# Antibody mutations at an acidic loop of a (p)ppGpp synthase/HD superfamily hydrolase

A lone tyrosine on a helix stands among charged loops at the site considered here. The target is a (p)ppGpp synthase/HD superfamily hydrolase from Hyphomicrobiales, possibly a single domain of it, and the binder is an antibody Fv with a heavy chain (HC) and a light chain (LC).

Target sequence: MTMLRDAITMAALAHDGQTDKIGAPYIFHPLRVASTFSDEMLQVIAVLHDVVEDTDTALSDIDARFPQAVVNAVEALTRRSEESYKKFIDRVALNPNARLVKIADIRDNLRPGRTPSSAV

Starting Fv: VH: QVQLQESGPGLVKPSETLSLTCAVSGHSISDGYKYGWIRQPPGRGLEWIGSIRVGGSISTNPSLKSRATISVDTSKNQFSLKLNSVTAADTAVYYCARKEYSTKQFAYWGQGTLVTVSS VL: DIQLTQSPSFLSASVGDRVTIICRASQGAGSSAAWYQQKPGKAPKLLIYATSNLISGVPSRFSGSGSGTEFTLTISSLQPEDFATYYCQQRRRGFLTFGQGTKVEIK

Predicted starting complex, target first:
Amino acid sequence: MTMLRDAITMAALAHDGQTDKIGAPYIFHPLRVASTFSDEMLQVIAVLHDVVEDTDTALSDIDARFPQAVVNAVEALTRRSEESYKKFIDRVALNPNARLVKIADIRDNLRPGRTPSSAV
Amino acid sequence: QVQLQESGPGLVKPSETLSLTCAVSGHSISDGYKYGWIRQPPGRGLEWIGSIRVGGSISTNPSLKSRATISVDTSKNQFSLKLNSVTAADTAVYYCARKEYSTKQFAYWGQGTLVTVSS
Amino acid sequence: DIQLTQSPSFLSASVGDRVTIICRASQGAGSSAAWYQQKPGKAPKLLIYATSNLISGVPSRFSGSGSGTEFTLTISSLQPEDFATYYCQQRRRGFLTFGQGTKVEIK
Repeated sequence: MTMLRDAITMAALAHDGQTDKIGAPYIFHPLRVASTFSDEMLQVIAVLHDVVEDTDTALSDIDARFPQAVVNAVEALTRRSEESYKKFIDRVALNPNARLVKIADIRDNLRPGRTPSSAV
Repeated sequence: QVQLQESGPGLVKPSETLSLTCAVSGHSISDGYKYGWIRQPPGRGLEWIGSIRVGGSISTNPSLKSRATISVDTSKNQFSLKLNSVTAADTAVYYCARKEYSTKQFAYWGQGTLVTVSS
Repeated sequence: DIQLTQSPSFLSASVGDRVTIICRASQGAGSSAAWYQQKPGKAPKLLIYATSNLISGVPSRFSGSGSGTEFTLTISSLQPEDFATYYCQQRRRGFLTFGQGTKVEIK
């Protein structure tokens, strides 16, 4: 539980001031994704999955606080320079934990109010 | 290679809404990169307005958060800025830009469009 | 909230001069700096990221350094094409701040 608390603290600070497309605090998205899992490792990865992508958090900040399995999964969930979306998704699929988190991420992005057509 | 082009009215009346669109070509806007808006008042420095990633978060300059909305239309491969309740202080050249992931900096910029707020 | 102040705001120099532009942050919260060049009527061009890393294709006469609250852009031998305004930029928690700019004119 200490690991999950540390992840939530990091993500909440990193996403502070960010919103989703309907203006809600962005932190609710990774928290909802995490809540779909019962496994603590997957919950931690889900909470952190966008901190490198969407904030100034570096992978080294995660490496300093979390096990290598978390670092590897967050790295897999982070798009690389010049990487096509297809190559990115193929790379995510090679990491079992990242794959599970990405599926839940996509499901949350498709919720009513999270898609472009439901924003108004 | 990615190209960005701003479009929108060059003149907006005070108290109205400034609306701009950035057309992205050569790359899908759903590519996982961050896109953003930066403005520059005539003869002045650069001011970041906000950034967006499709399927991700929106970040907005706190000084503009109550008035600025950034949105995406993936079917048109475009993203947009709306700035409500404009005044003469909002007169600027408006740039759209895309970050390069490895540097985490805006490396690809549109040509900019001047928007004047005047009666 | 971080404020960036550049020194000098305006500079007149000759071709071949060594030019130094200083960017000071109001807080030293461990951030790195980026530097942009902007010529009249053009969009900004990224020169340096992470304090000292040159973007590919940027001439080696440009260099960056610094830490804490002070960052420096140096042009070792000013060329005619270096006439421009230079902006430092820092990021903190996803928010971007630019310095007010330094206009470099050739005598």

All structures and outcomes are computed rather than measured, with effects on binding estimated from modelled interfaces. Numbering is sequential along each chain, not by an antibody scheme. Each mutant is compared with the parent sequence, the best design up to that point.

## 1. HC Y101R + LC G30S

With HC Y101R + LC G30S, computed binding goes up sharply. In CDR-H3, the arginine still lies against target R79, R80 and S81, but replaces the tyrosine's packing on target E53 with a salt bridge. This pairing may outweigh the like charge of target R79. LC 30 has no steady contact before or after, though neither mutation is tested alone. Both are carried forward.

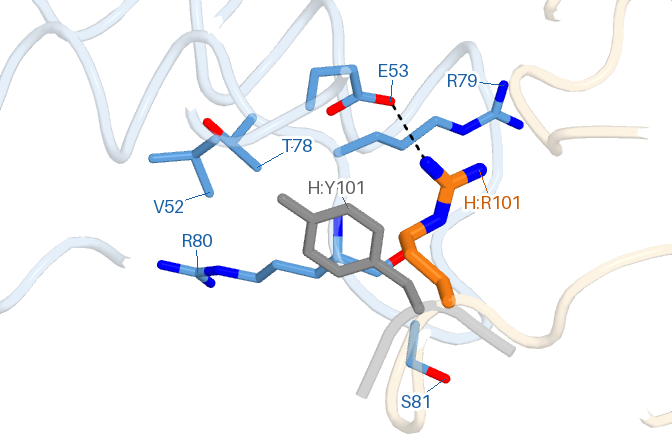
HC Y101R beside target E53, R79, R80 and S81, with the old side chain gray, the new one orange and the target blue. These views use one predicted model apiece and draw its polar contacts as dashes; the text goes by what most predictions agree on, which may be fewer bonds.

## 2. HC G55Y

HC G55Y is predicted to make no appreciable difference. The CDR-H2 glycine grazes target Y26 and N109, whereas the tyrosine rests on target P116. The ring is accommodated without evident benefit, and the parent sequence stays.

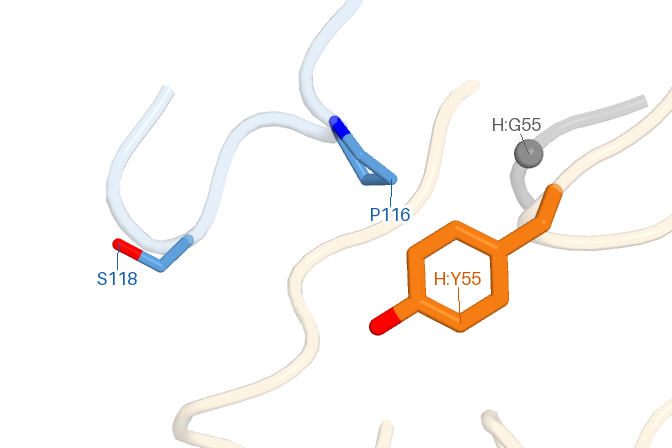
HC G55Y with target P116 and S118.

## 3. HC D31P + HC G55I

HC D31P + HC G55I is predicted to be harmful and is discarded. The isoleucine packs against target N109, A119 and V120, while the CDR-H1 proline loses a backbone hydrogen bond to target R79. Proline's constrained backbone is a plausible cause, but the isoleucine may share responsibility.

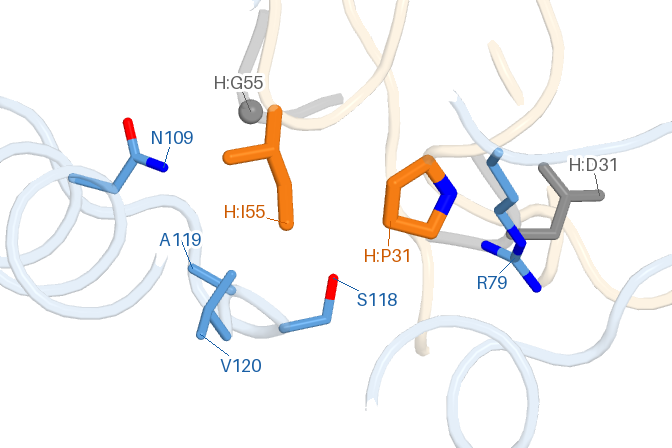
HC D31P + HC G55I with target R79, N109, A119 and V120.

## 4. HC S102D

Computed binding holds level with HC S102D. The CDR-H3 serine only brushes target S81, while the aspartate forms a backbone hydrogen bond to it. The added bond brings no clear advantage, and the parent sequence is unchanged.

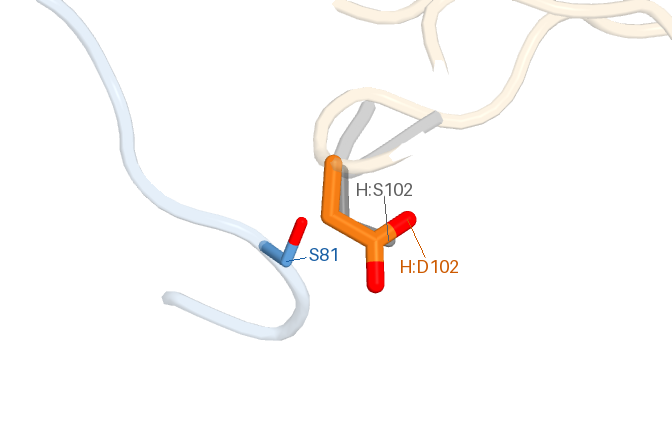
HC S102D with target S81.

## 5. HC R53L

Computed binding goes down with HC R53L. The CDR-H2 arginine forms salt bridges with target D50 and D54, whereas leucine only packs against D54. In this background, a new bridge from HC K34 to target D54 apparently fails to compensate. The arginine stays.

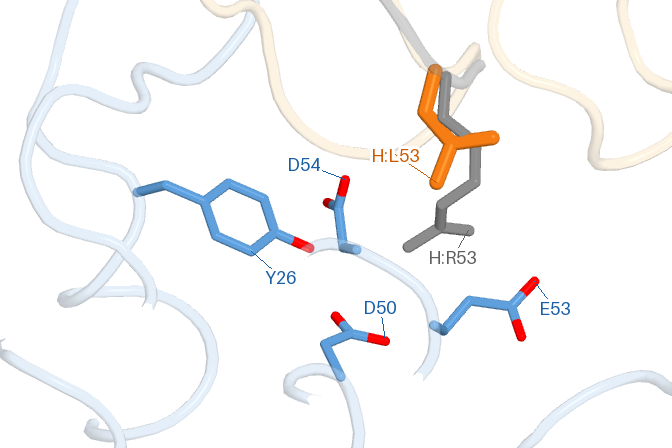
HC R53L with target Y26, D50, E53 and D54.

## 6. HC D31E + LC R93G

HC D31E + LC R93G is predicted to be harmless but no better. The glutamate keeps the backbone bond to target R79 and adds a salt bridge. In CDR-L3, glycine gives up a salt bridge to target D16 and a backbone bond to target D56. The effects may cancel or both be small, and neither mutation is kept.

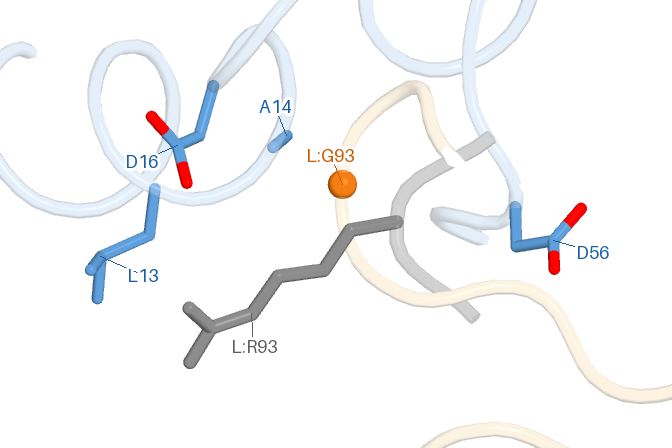
LC R93G with target L13, A14, D16 and D56.

## 7. HC G56V

HC G56V sends computed binding far down and is rejected. The CDR-H2 glycine lightly touches target T19, Y26 and D54. Valine presses on target Y26, and salt bridges from HC R53 to target D50 and from LC R91 to target D56 disappear. A branched side chain may distort a turn suited to glycine, shifting the wider interface.

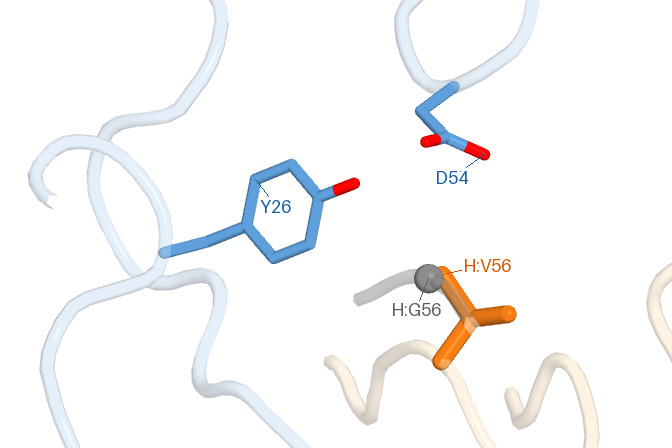
HC G56V with target Y26 and D54.

## 8. HC K104R

The prediction for HC K104R is neutral. Both side chains donate hydrogen bonds from CDR-H3 to the backbone of target V52 and T55, so they appear interchangeable. Lysine remains.

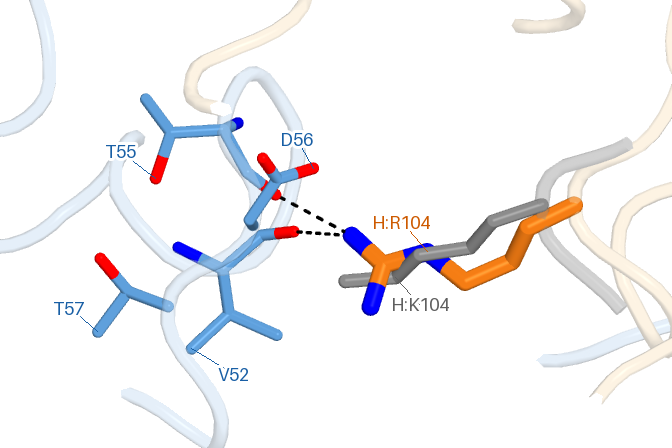
HC K104R with target V52, T55, D56 and T57.

## 9. HC G32N + HC V54T + HC G55Y + HC S102D

Together, HC G32N + HC V54T + HC G55Y + HC S102D are predicted to be helpful, and this mutant becomes the parent sequence. The threonine makes a backbone hydrogen bond to target K21, where valine had no steady contact. The asparagine grazes target E53, the tyrosine grazes target K21, and the aspartate packs against target S81.

Nearby, HC I52 settles against target K21, while HC D31 and HC K34 gain salt bridges to target R79 and D54, respectively. HC G55Y and HC S102D are each neutral alone, suggesting that the gain comes from the other mutations or from the combination.

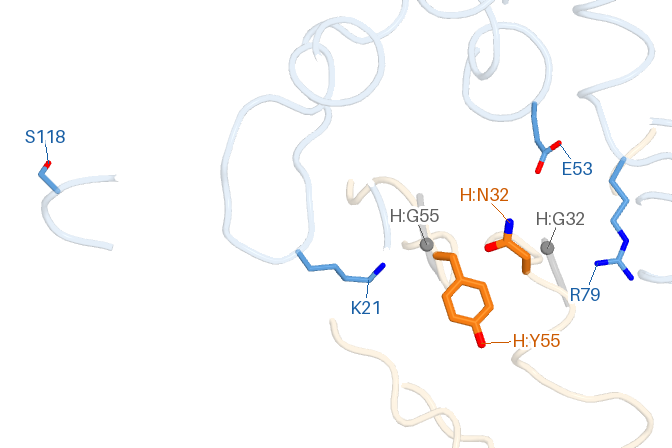
HC G32N + HC G55Y with target K21, E53, R79 and S118.

## 10. HC R101M

HC R101M is predicted to be harmful, so arginine is retained. Methionine keeps the packing on target R79, R80 and S81 and removes a like-charge pairing, so the contacts do not explain the loss. Attraction to the acidic loop may matter, although the arginine shows no steady bridge to target E53 in this parent sequence.

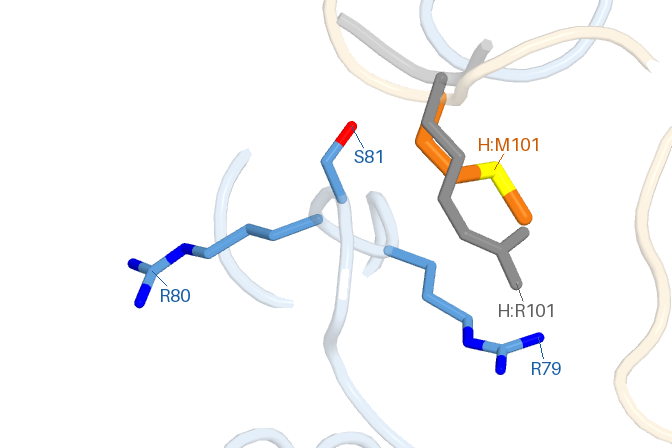
HC R101M with target R79, R80 and S81.

## 11. HC R53L

On the present parent sequence, HC R53L makes computed binding go up, and it is carried forward. Leucine gives up salt bridges to target E53 and D54, but keeps the packing on D54 and a backbone bond to target K21. HC S57 gains hydrogen bonds to target Q18 and D54.

The same mutation has the opposite outcome in mutant 5. Perhaps CDR-H2, now held against target K21 through its backbone, depends less on the arginine's charge.

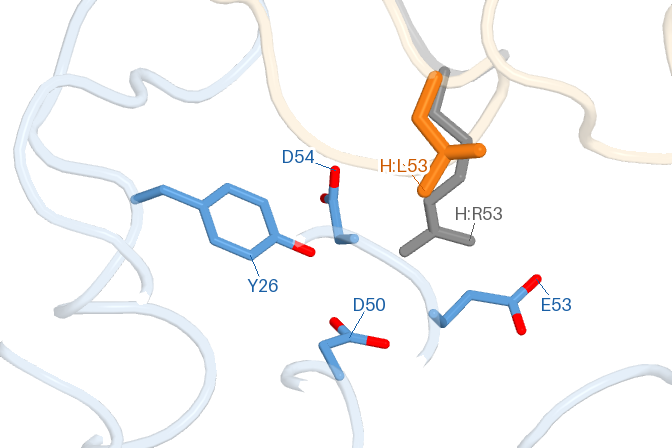
HC R53L with target Y26, D50, E53 and D54.

## 12. LC R91L + LC R93G

LC R91L + LC R93G leaves computed binding about the same and is not adopted. CDR-L3 loses its salt bridges to target D56 and D16, though leucine still packs against D56. A new backbone bond between LC G94 and target D16, with HC K104 packing on target D56, may compensate.

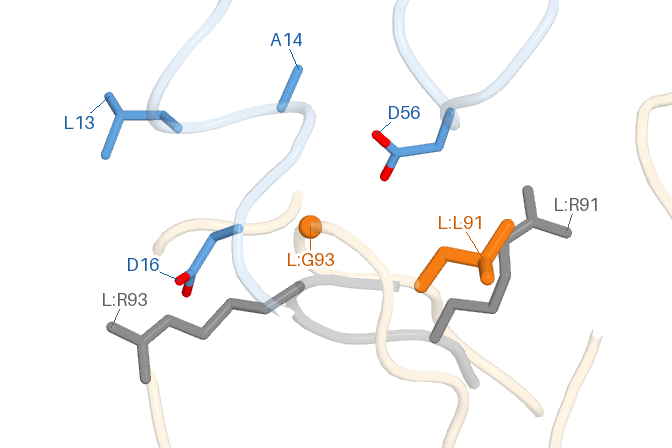
LC R91L + LC R93G with target L13, A14, D16 and D56.

## 13. HC K34R + HC L53R + HC Y55T + HC D102T

Computed binding goes down with HC K34R + HC L53R + HC Y55T + HC D102T, and the parent sequence stands. Both arginines form salt bridges with target D54, while the threonines make only glancing contact. However, HC 52, 53 and 56 lose their contacts with target K21, and HC D31 loses its bridge to target R79. These losses may outweigh the added charge pairing, though no single mutation can be blamed.

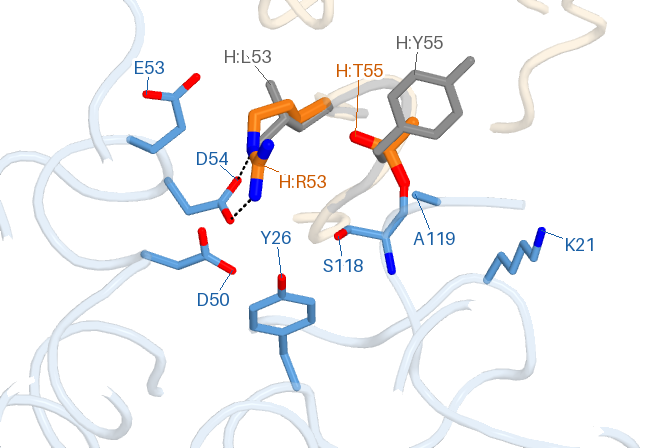
HC L53R + HC Y55T with target K21, D50, E53, D54 and A119.

## 14. LC R93G

Alone, LC R93G is predicted to be harmless, with no gain. The salt bridge to target D16 again gives way to a backbone bond from LC G94, suggesting that the bridge is dispensable. The parent sequence keeps its arginine.

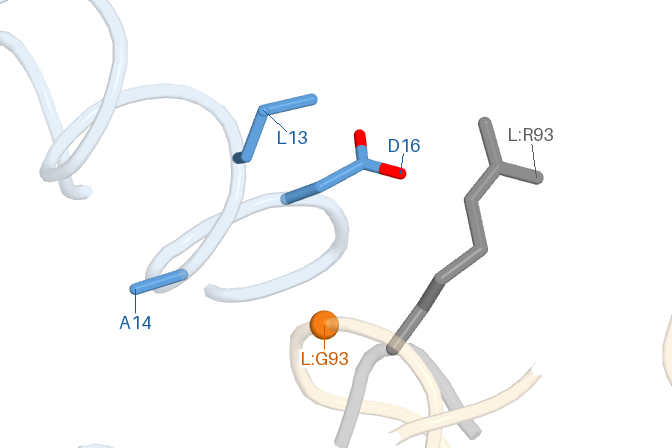
LC R93G with target L13, A14 and D16.

## 15. HC L53E + HC Y55L

HC L53E + HC Y55L is predicted to be very harmful and is discarded. Glutamate keeps the backbone bond to target K21 but places a negative charge beside target E53 and D54. HC 55 makes only light contact before and after. Repulsion is the likelier cause, although the mutations are not separated.

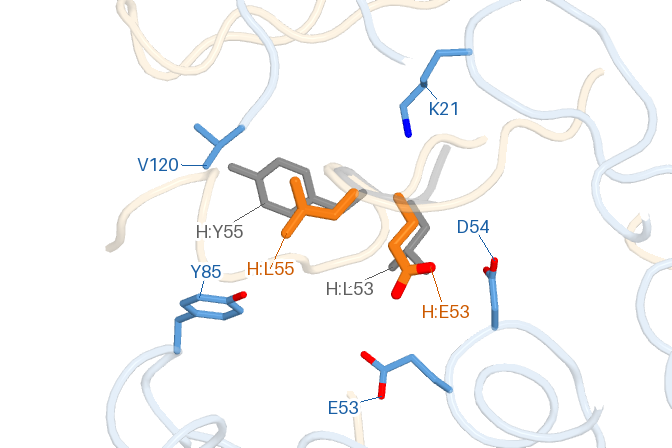
HC L53E + HC Y55L with target K21, E53 and D54.

## What the predictions favor

The best design is mutant 11, whose computed binding is far above that of the starting Fv. It carries HC G32N + HC R53L + HC V54T + HC G55Y + HC Y101R + HC S102D + LC G30S, and its interface is predicted with confidence.

Final Fv: VH: QVQLQESGPGLVKPSETLSLTCAVSGHSISDNYKYGWIRQPPGRGLEWIGSILTYGSISTNPSLKSRATISVDTSKNQFSLKLNSVTAADTAVYYCARKERDTKQFAYWGQGTLVTVSS VL: DIQLTQSPSFLSASVGDRVTIICRASQGASSSAAWYQQKPGKAPKLLIYATSNLISGVPSRFSGSGSGTEFTLTISSLQPEDFATYYCQQRRRGFLTFGQGTKVEIK

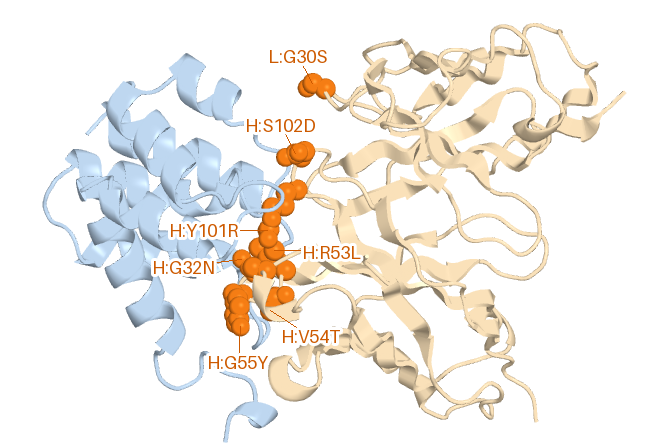
The whole final complex, with the target pale blue, the binder pale orange and side chains that differ from the start as orange spheres.

The predictions favor a heavy chain that meets the target's acidic loop with well-placed positive charges. Arginine at HC 101 pairs with target E53 and lies along target R79 to S81, lysine at HC 34 meets target D54, and either basic residue at HC 104 bonds to the loop's backbone. An acidic residue at HC 31 complements target R79.

CDR-H2 holds target T19 and K21 largely through its backbone, with HC S57 bonding to target Q18 and D54. With that arrangement, leucine is favored at HC 53; in the earlier background, arginine is. The light chain's salt bridges appear replaceable.

The predictions argue against valine in place of HC G56 and methionine at HC 101. Less directly, because each comes with another mutation, they also disfavor an acid at HC 53 and proline at HC 31.